Interviewer: How can a binder cover a strip of hydrophobic helix bordered by arginines and lysines, which are costly to bury without a partner? That is the problem at this site on a histidine kinase response regulator hybrid protein from Moritella.

The target sequence is: MKCLIVEDNRAIALIMTRLVRKTSFERYSDCDHVTCADSVPSALNLLLEQQFDYVFLDLNLSDDLDGLRVLEYVRQQQKNIPIFIVTANNNIATVKQVIQLQPTDYLVKPVSKMNISRCLEKAKMAKTLNVAV

The starting minibinder, 87 residues long, is: PSAEERARRRRDRVIMEIFDIAWDYGEEEVFAYLQDKVLREEGMSPEQIRKIERDVSGGIDSPAIYSPEIEIMRRALRRLIAEAGAA

Computed backbone of the complex, before any changes:
């Protein structure tokens, strides 16, 4: 599978990349391909150029909630791909706003290795159903 | 690539390698890698090692990922920094 990670902290993006690759190898004997974007423009350009099977998305990149632009774009263009929100933001008004755009999951930082593993299971299931249909 | 970009690429490589060592082995193997290969053989500066530790720790107010491998990496990095400061 192909994964996009949208995260502006480079060390976190590298660690998430390794976690995704190692977890996919342990569960499916195949390393997922991971691409990282550190900004909204970079993420949108990658989404125009490639098809991803799932996305991890931080809502706060350079500005508060600017990551919502990425979620909006994906839901308008590629409605079926899983999007896992990974953010420090748990404000109730923000959560209500984001949920209307139908992310696959909303994870409040810090996320665990187990949270990431569950996201990969959901992404695998979604891809299996798309192939069957 | 600029000198700054090369230094960043070196730090990125070290982060990925010590994560893999922490995944497969443990803290002592991470520490040995940092001491023998990164510090001694490659000559990475103490300032760059401290930057790696700050990046892995995610800062005081912004933890992002919680895993045993990150704790192993953090402990090994802090141990190396403490030894360098004591010398």
């Amino acid at each position: 599978m192909k994964c996009l990670i949208v995260e502006d902290n480079r060390a976190i993006a590298l660690i998430m990349t390794r976690l995704v690759r190692k977890t996919s190898f342990e569960r499916y004997s195949d390393c997922d391909h991971v691409t990282c974007a550190d900004s909204v423009p970079s993420a949108l350009n990658l989404l125009l150029e490639q098809q991803f099977d799932y996305v991890f998305l931080d809502l706060n990149l350079s500005d508060d909630l600017d990551g919502l632009r990425v979620l909006e774009y994906v839901r308008q263009q590629q409605k079926n791909i899983p999007i896992f929100i990974v953010t420090a933001n748990n404000n109730i008004a923000t959560v209500k706003q984001v949920i209307q755009l139908q992310p696959t999951d909303y994870l409040v930082k810090p996320v665990s290795k187990m949270n990431i593993s569950r996201c990969l299971e959901k992404a695998k299931m979604a891809k299996t159903l798309n192939v069957a249909v | 690539p600029s000198a700054e970009e090369r230094a960043r690429r070196r730090r990125d490589r070290v982060i990925m390698e010590i994560f893999d060592i922490a995944w497969d082995y443990g803290e002592e193997e991470v520490f040995a890698y940092l001491q023998d290969k990164v510090l001694r053989e490659e000559g990475m500066s103490p300032e760059q090692i401290r930057k790696i530790e700050r990046d892995v720790s995610g800062g005081i107010d912004s933890p992002a990922i919680y895993s045993p491998e990150i704790e192993i990496m953090r402990r090994a990095l802090r141990r190396l920094i403490a030894e360098a400061g004591a010398a």

Designer: The binder lays its first helix against that strip, while a loop makes backbone hydrogen bonds to target V111. All structures and binding effects here are computed, not measured.

Interviewer: What does the binder variant A64K/E69F/I70V do?

Designer: Predicted affinity falls sharply, and no reliable complex emerges. Binder A64 originally sits against target I12 and K109, E69 pairs with target K113, and I70 touches target I15. Charge repulsion and a lost salt bridge could both contribute.

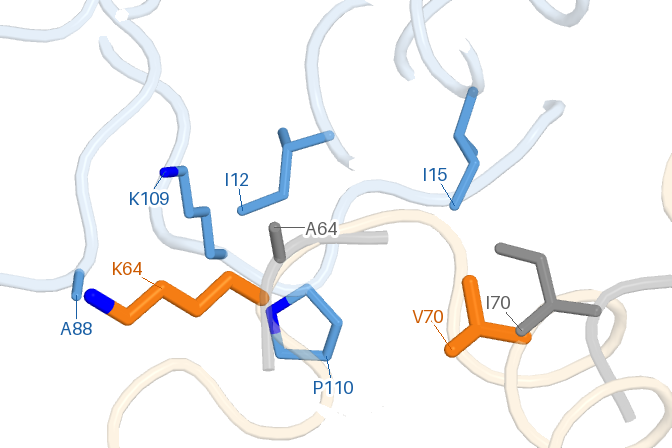
A64K and I70V near target I12, I15 and K109, with old side chains gray, new ones orange and target residues blue. In every panel, a dashed line is a polar contact in that particular model; the discussion ignores those that don't recur across predictions.

Interviewer: And W23Q, in the first helix?

Designer: It is predicted to impair binding severely. The tryptophan lies against target K22, E26 and K113, hydrogen bonding to E26. Glutamine probably cannot replace that broad surface.

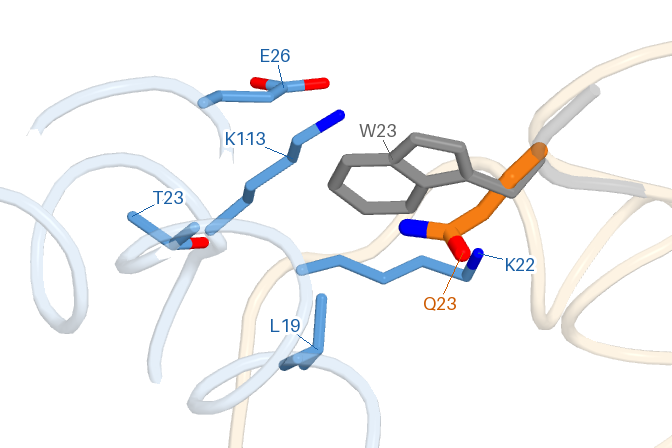
W23Q overlaid on the earlier pose, near target K22, E26 and K113.

Interviewer: What about D24R, next door?

Designer: Predicted affinity is much lower. Binder D24 has no stable contact in the starting design, but target K22 is nearby and may repel an arginine.

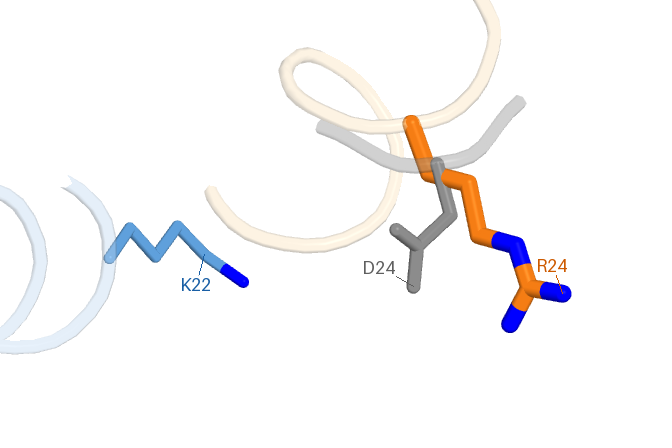
D24R beside target K22.

Interviewer: How does M16Q/I65F/S67W fare?

Designer: It is inferior by the score, and its placement is uncertain. Beforehand, binder M16 rests on target L14 and R18, I65 nestles among target I12, I15, M16, L19 and V111, and S67 grazes target K113. The aromatics may crowd the loop, or glutamine may weaken the helix's packing.

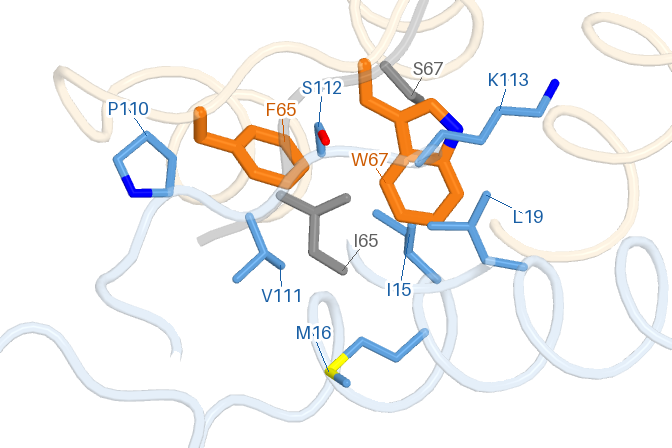
I65F and S67W overlaid on the earlier pose, near target I15, M16, L19 and K113.

Interviewer: What happens with Y66D, in that loop?

Designer: Predicted affinity rises greatly, making this the best design so far. The residue keeps its backbone hydrogen bond to target V111 and now meets P110. Binder D24 gains a salt bridge to target K22 and binder S67 settles against K113, while binder F19 and I65 lose target K22 and I12, respectively. An acid may suit this lysine-flanked stretch of the target.

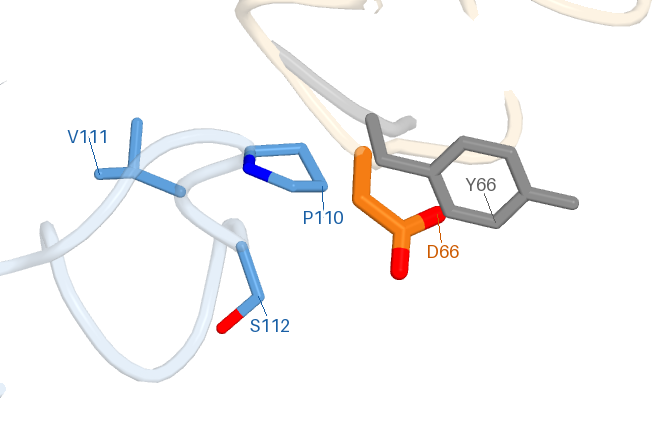
Y66D beside target P110, V111 and S112.

Interviewer: With Y66D carried forward, what does A64E do?

Designer: The variant is far inferior by the score. The alanine fits against target I12 and K109 while its backbone bonds to V111. Glutamate may be too large or polar there, despite the neighbouring positive charge.

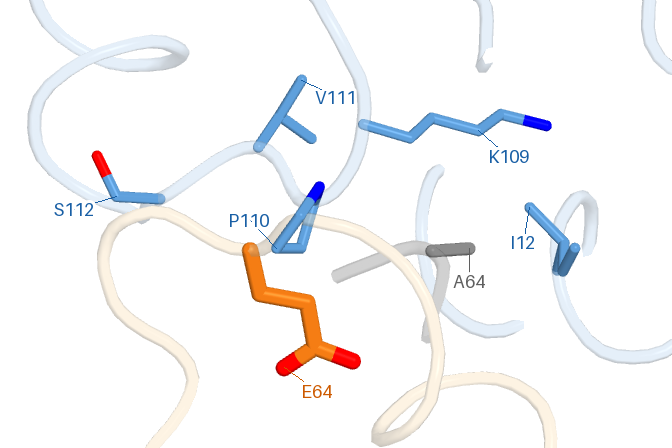
A64E overlaid on the earlier pose, near target I12, K109 and V111.

Interviewer: And D12E?

Designer: Predicted affinity is lower. Both acids touch target R10 and L14 and form a salt bridge with R10, so the contacts don't explain the difference.

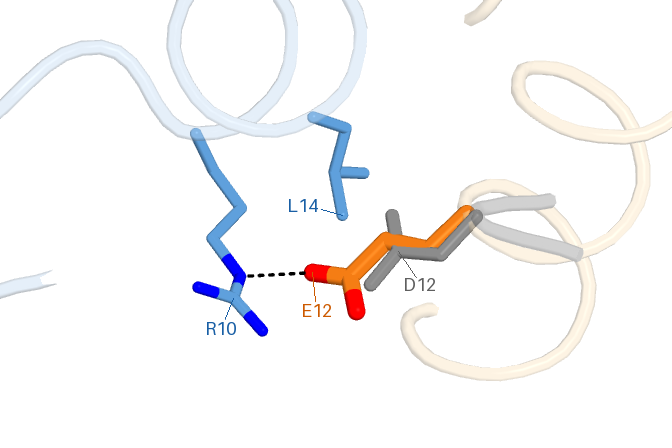
D12E beside target R10 and L14.

Interviewer: What about the combination D12E/K37S/A64D?

Designer: Predicted affinity falls steeply. Binder E12 keeps the same partners, and position 37 has no lasting contact either way. D64 gains a salt bridge to target K109 and F19 regains target K22, but binder M16 loses target L14 and D24 loses its bridge to K22. A new ion pair apparently need not pay for changes elsewhere.

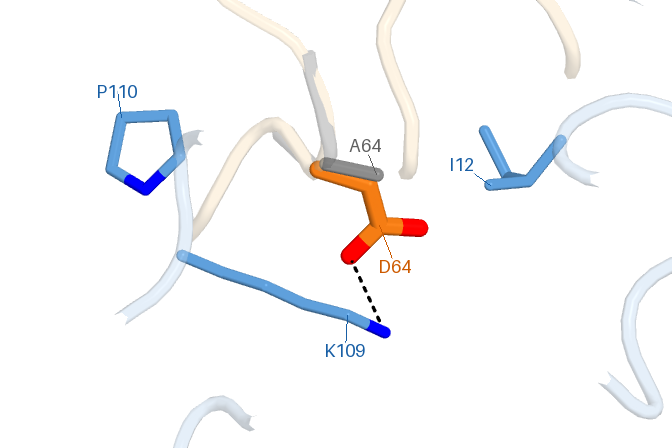
A64D near target I12, K109 and P110.

Interviewer: How about I60L, in the third helix?

Designer: It is predicted to impair binding greatly. Binder I60 makes no consistent target contact, so the cause is unclear; its shape may support the binder's own fold.

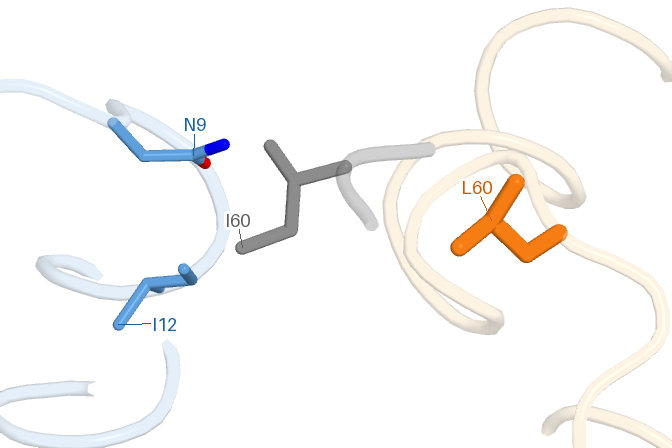
I60L overlaid on the earlier pose, near target N9 and I12.

Interviewer: And the binder's I15Y?

Designer: Predicted affinity is far lower. Tyrosine keeps the contact with target I15 and adds A11, while target K22 trades its salt bridge with binder D24 for contact with F19. The larger ring may shift the helix.

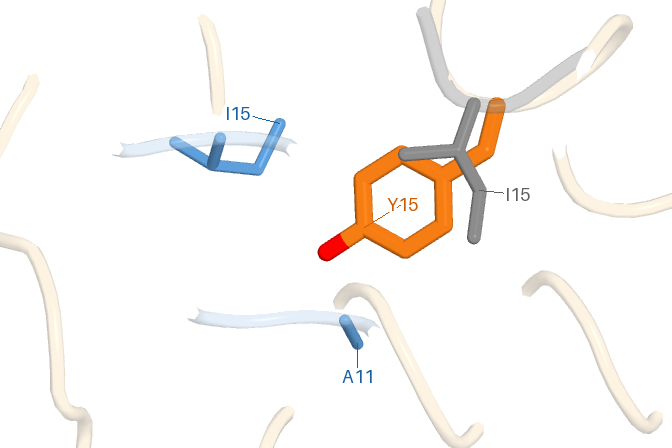
Binder I15Y against target A11 and I15.

Interviewer: What does D24Y/P63Q/S67Y give?

Designer: A much inferior variant by the score, with no dependable pose. It removes the acid paired with target K22, alters a proline skimming target K109 and P110, and puts a ring where serine meets target K113. Lost charge and added bulk are both plausible causes.

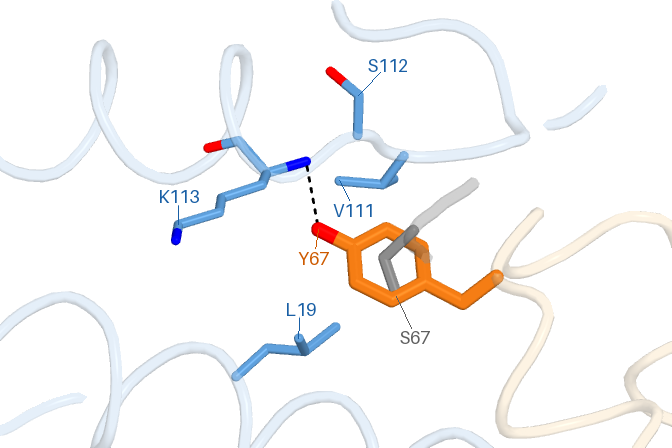
S67Y near target L19, V111, S112 and K113.

Interviewer: And R8Y/D12W/S62K?

Designer: Predicted affinity falls a long way. Binder R8 and D12 both lie against target R10, while S62 has no regular partner. Losing the D12 salt bridge may matter, but this variant doesn't isolate it.

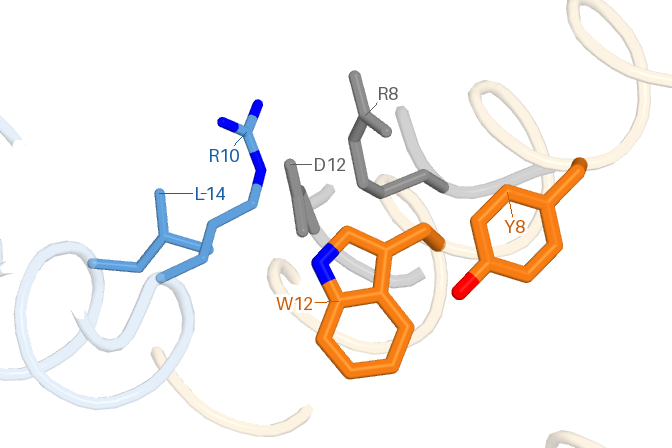
D12W and R8Y overlaid on the earlier pose, beside target R10 and L14.

Interviewer: What about I65M?

Designer: This mutation is predicted to impair binding strongly. In the best design so far, the isoleucine presses on target I15 and M16. Methionine is also hydrophobic, so the compact, branched shape probably matters.

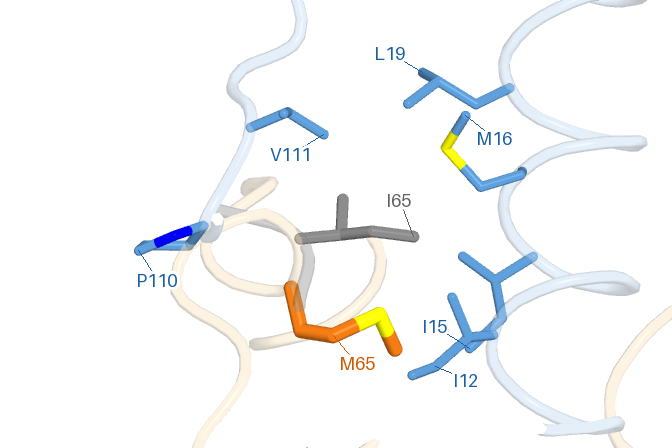
I65M overlaid on the earlier pose, among target I12, I15, M16 and L19.

Interviewer: How does P63K/I70V/L80I compare?

Designer: It is superior by the score and becomes the best design so far. Like their predecessors, binder K63 only brushes target K109 and P110, V70 touches target I15, and I80 has no persistent target contact. Binder A64 loses its contact with target K109. None of this explains the gain, and all three mutations carry forward together.

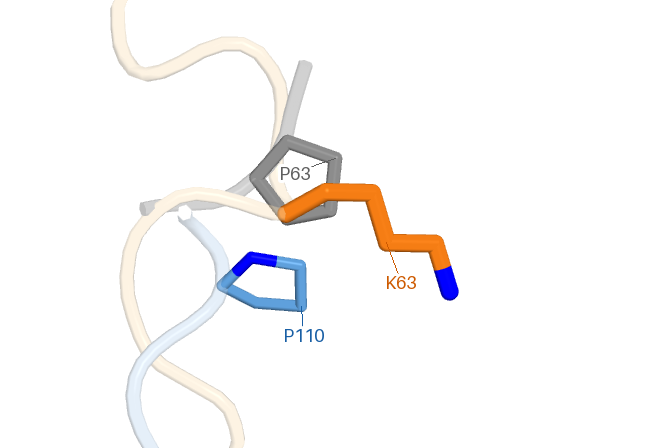
P63K beside target P110.

Interviewer: What happens with R8E/G59Y/M73I?

Designer: Predicted affinity is much lower, with no trustworthy placement. Beforehand, binder R8 lies near target R10, G59 grazes target N9, and M73 rests on target I15. Glutamate should ease the charge repulsion, so tyrosine's bulk or methionine's loss seems the likelier cause.

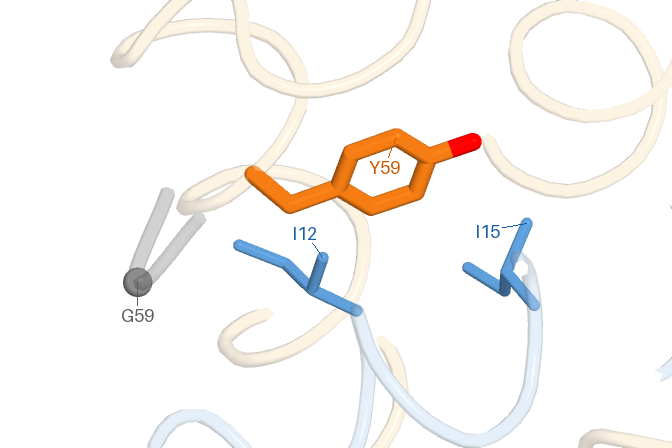
G59Y overlaid on the earlier pose, near target I12 and I15.

Interviewer: And D20W?

Designer: Predicted affinity falls heavily. The aspartate forms a salt bridge with target R18 and touches K22. Tryptophan removes that charge and probably crowds both basic side chains.

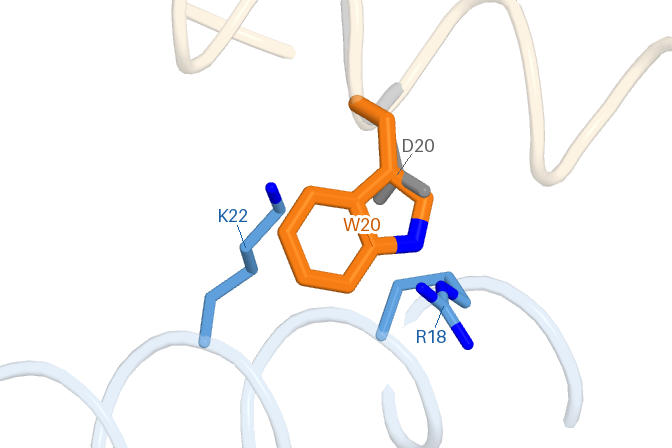
D20W overlaid on the earlier pose, beside target R18 and K22.

Interviewer: What does G59V do?

Designer: It is predicted to improve binding, and it is kept. Where glycine hardly reaches target N9, valine lies against target A11, I12 and I15. A small branched side chain seems to fill a hydrophobic gap that may be too tight for tyrosine.

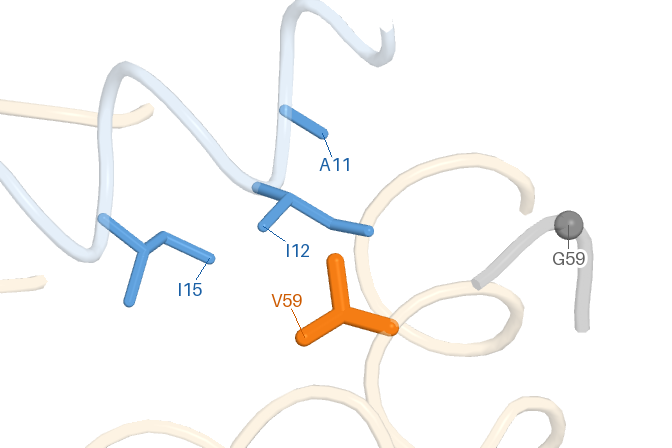
G59V near target A11, I12 and I15, with the old binder overlaid on the new pose.

Interviewer: Which design is best overall?

Designer: The one carrying G59V/P63K/Y66D/I70V/L80I, whose predicted affinity is far higher than the starting design's.

Its sequence is: PSAEERARRRRDRVIMEIFDIAWDYGEEEVFAYLQDKVLREEGMSPEQIRKIERDVSGVIDSKAIDSPEVEIMRRALRRIIAEAGAA

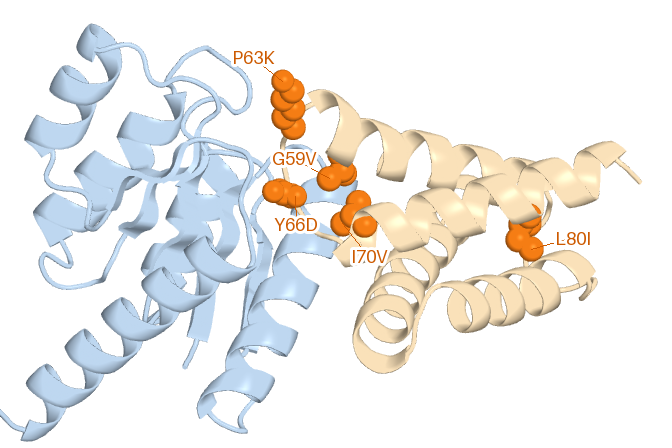
The final complex, with the target pale blue, the binder pale orange and side chains that differ from the start as orange spheres.

Interviewer: So what does this target want from a binder?

Designer: The predictions favor closely fitted hydrophobic side chains around target I15, supplied by binder I15, F19, V59, I65, V70 and M73, with M16 and the broad W23 ring extending the cover. Around that patch they favor acids: binder D12, D20 and D24 facing target R10, R18 and K22. In the binder's loop, they prefer a small alanine at 64 and aspartate at 66, both bonding through the backbone to target V111.

They disfavor replacing those acids with aromatic or basic residues, putting a charge at binder position 64, or trading W23 for a smaller polar residue. They also favor keeping the binder's isoleucines at 15, 60 and 65, where even another hydrophobic side chain can carry a large predicted cost.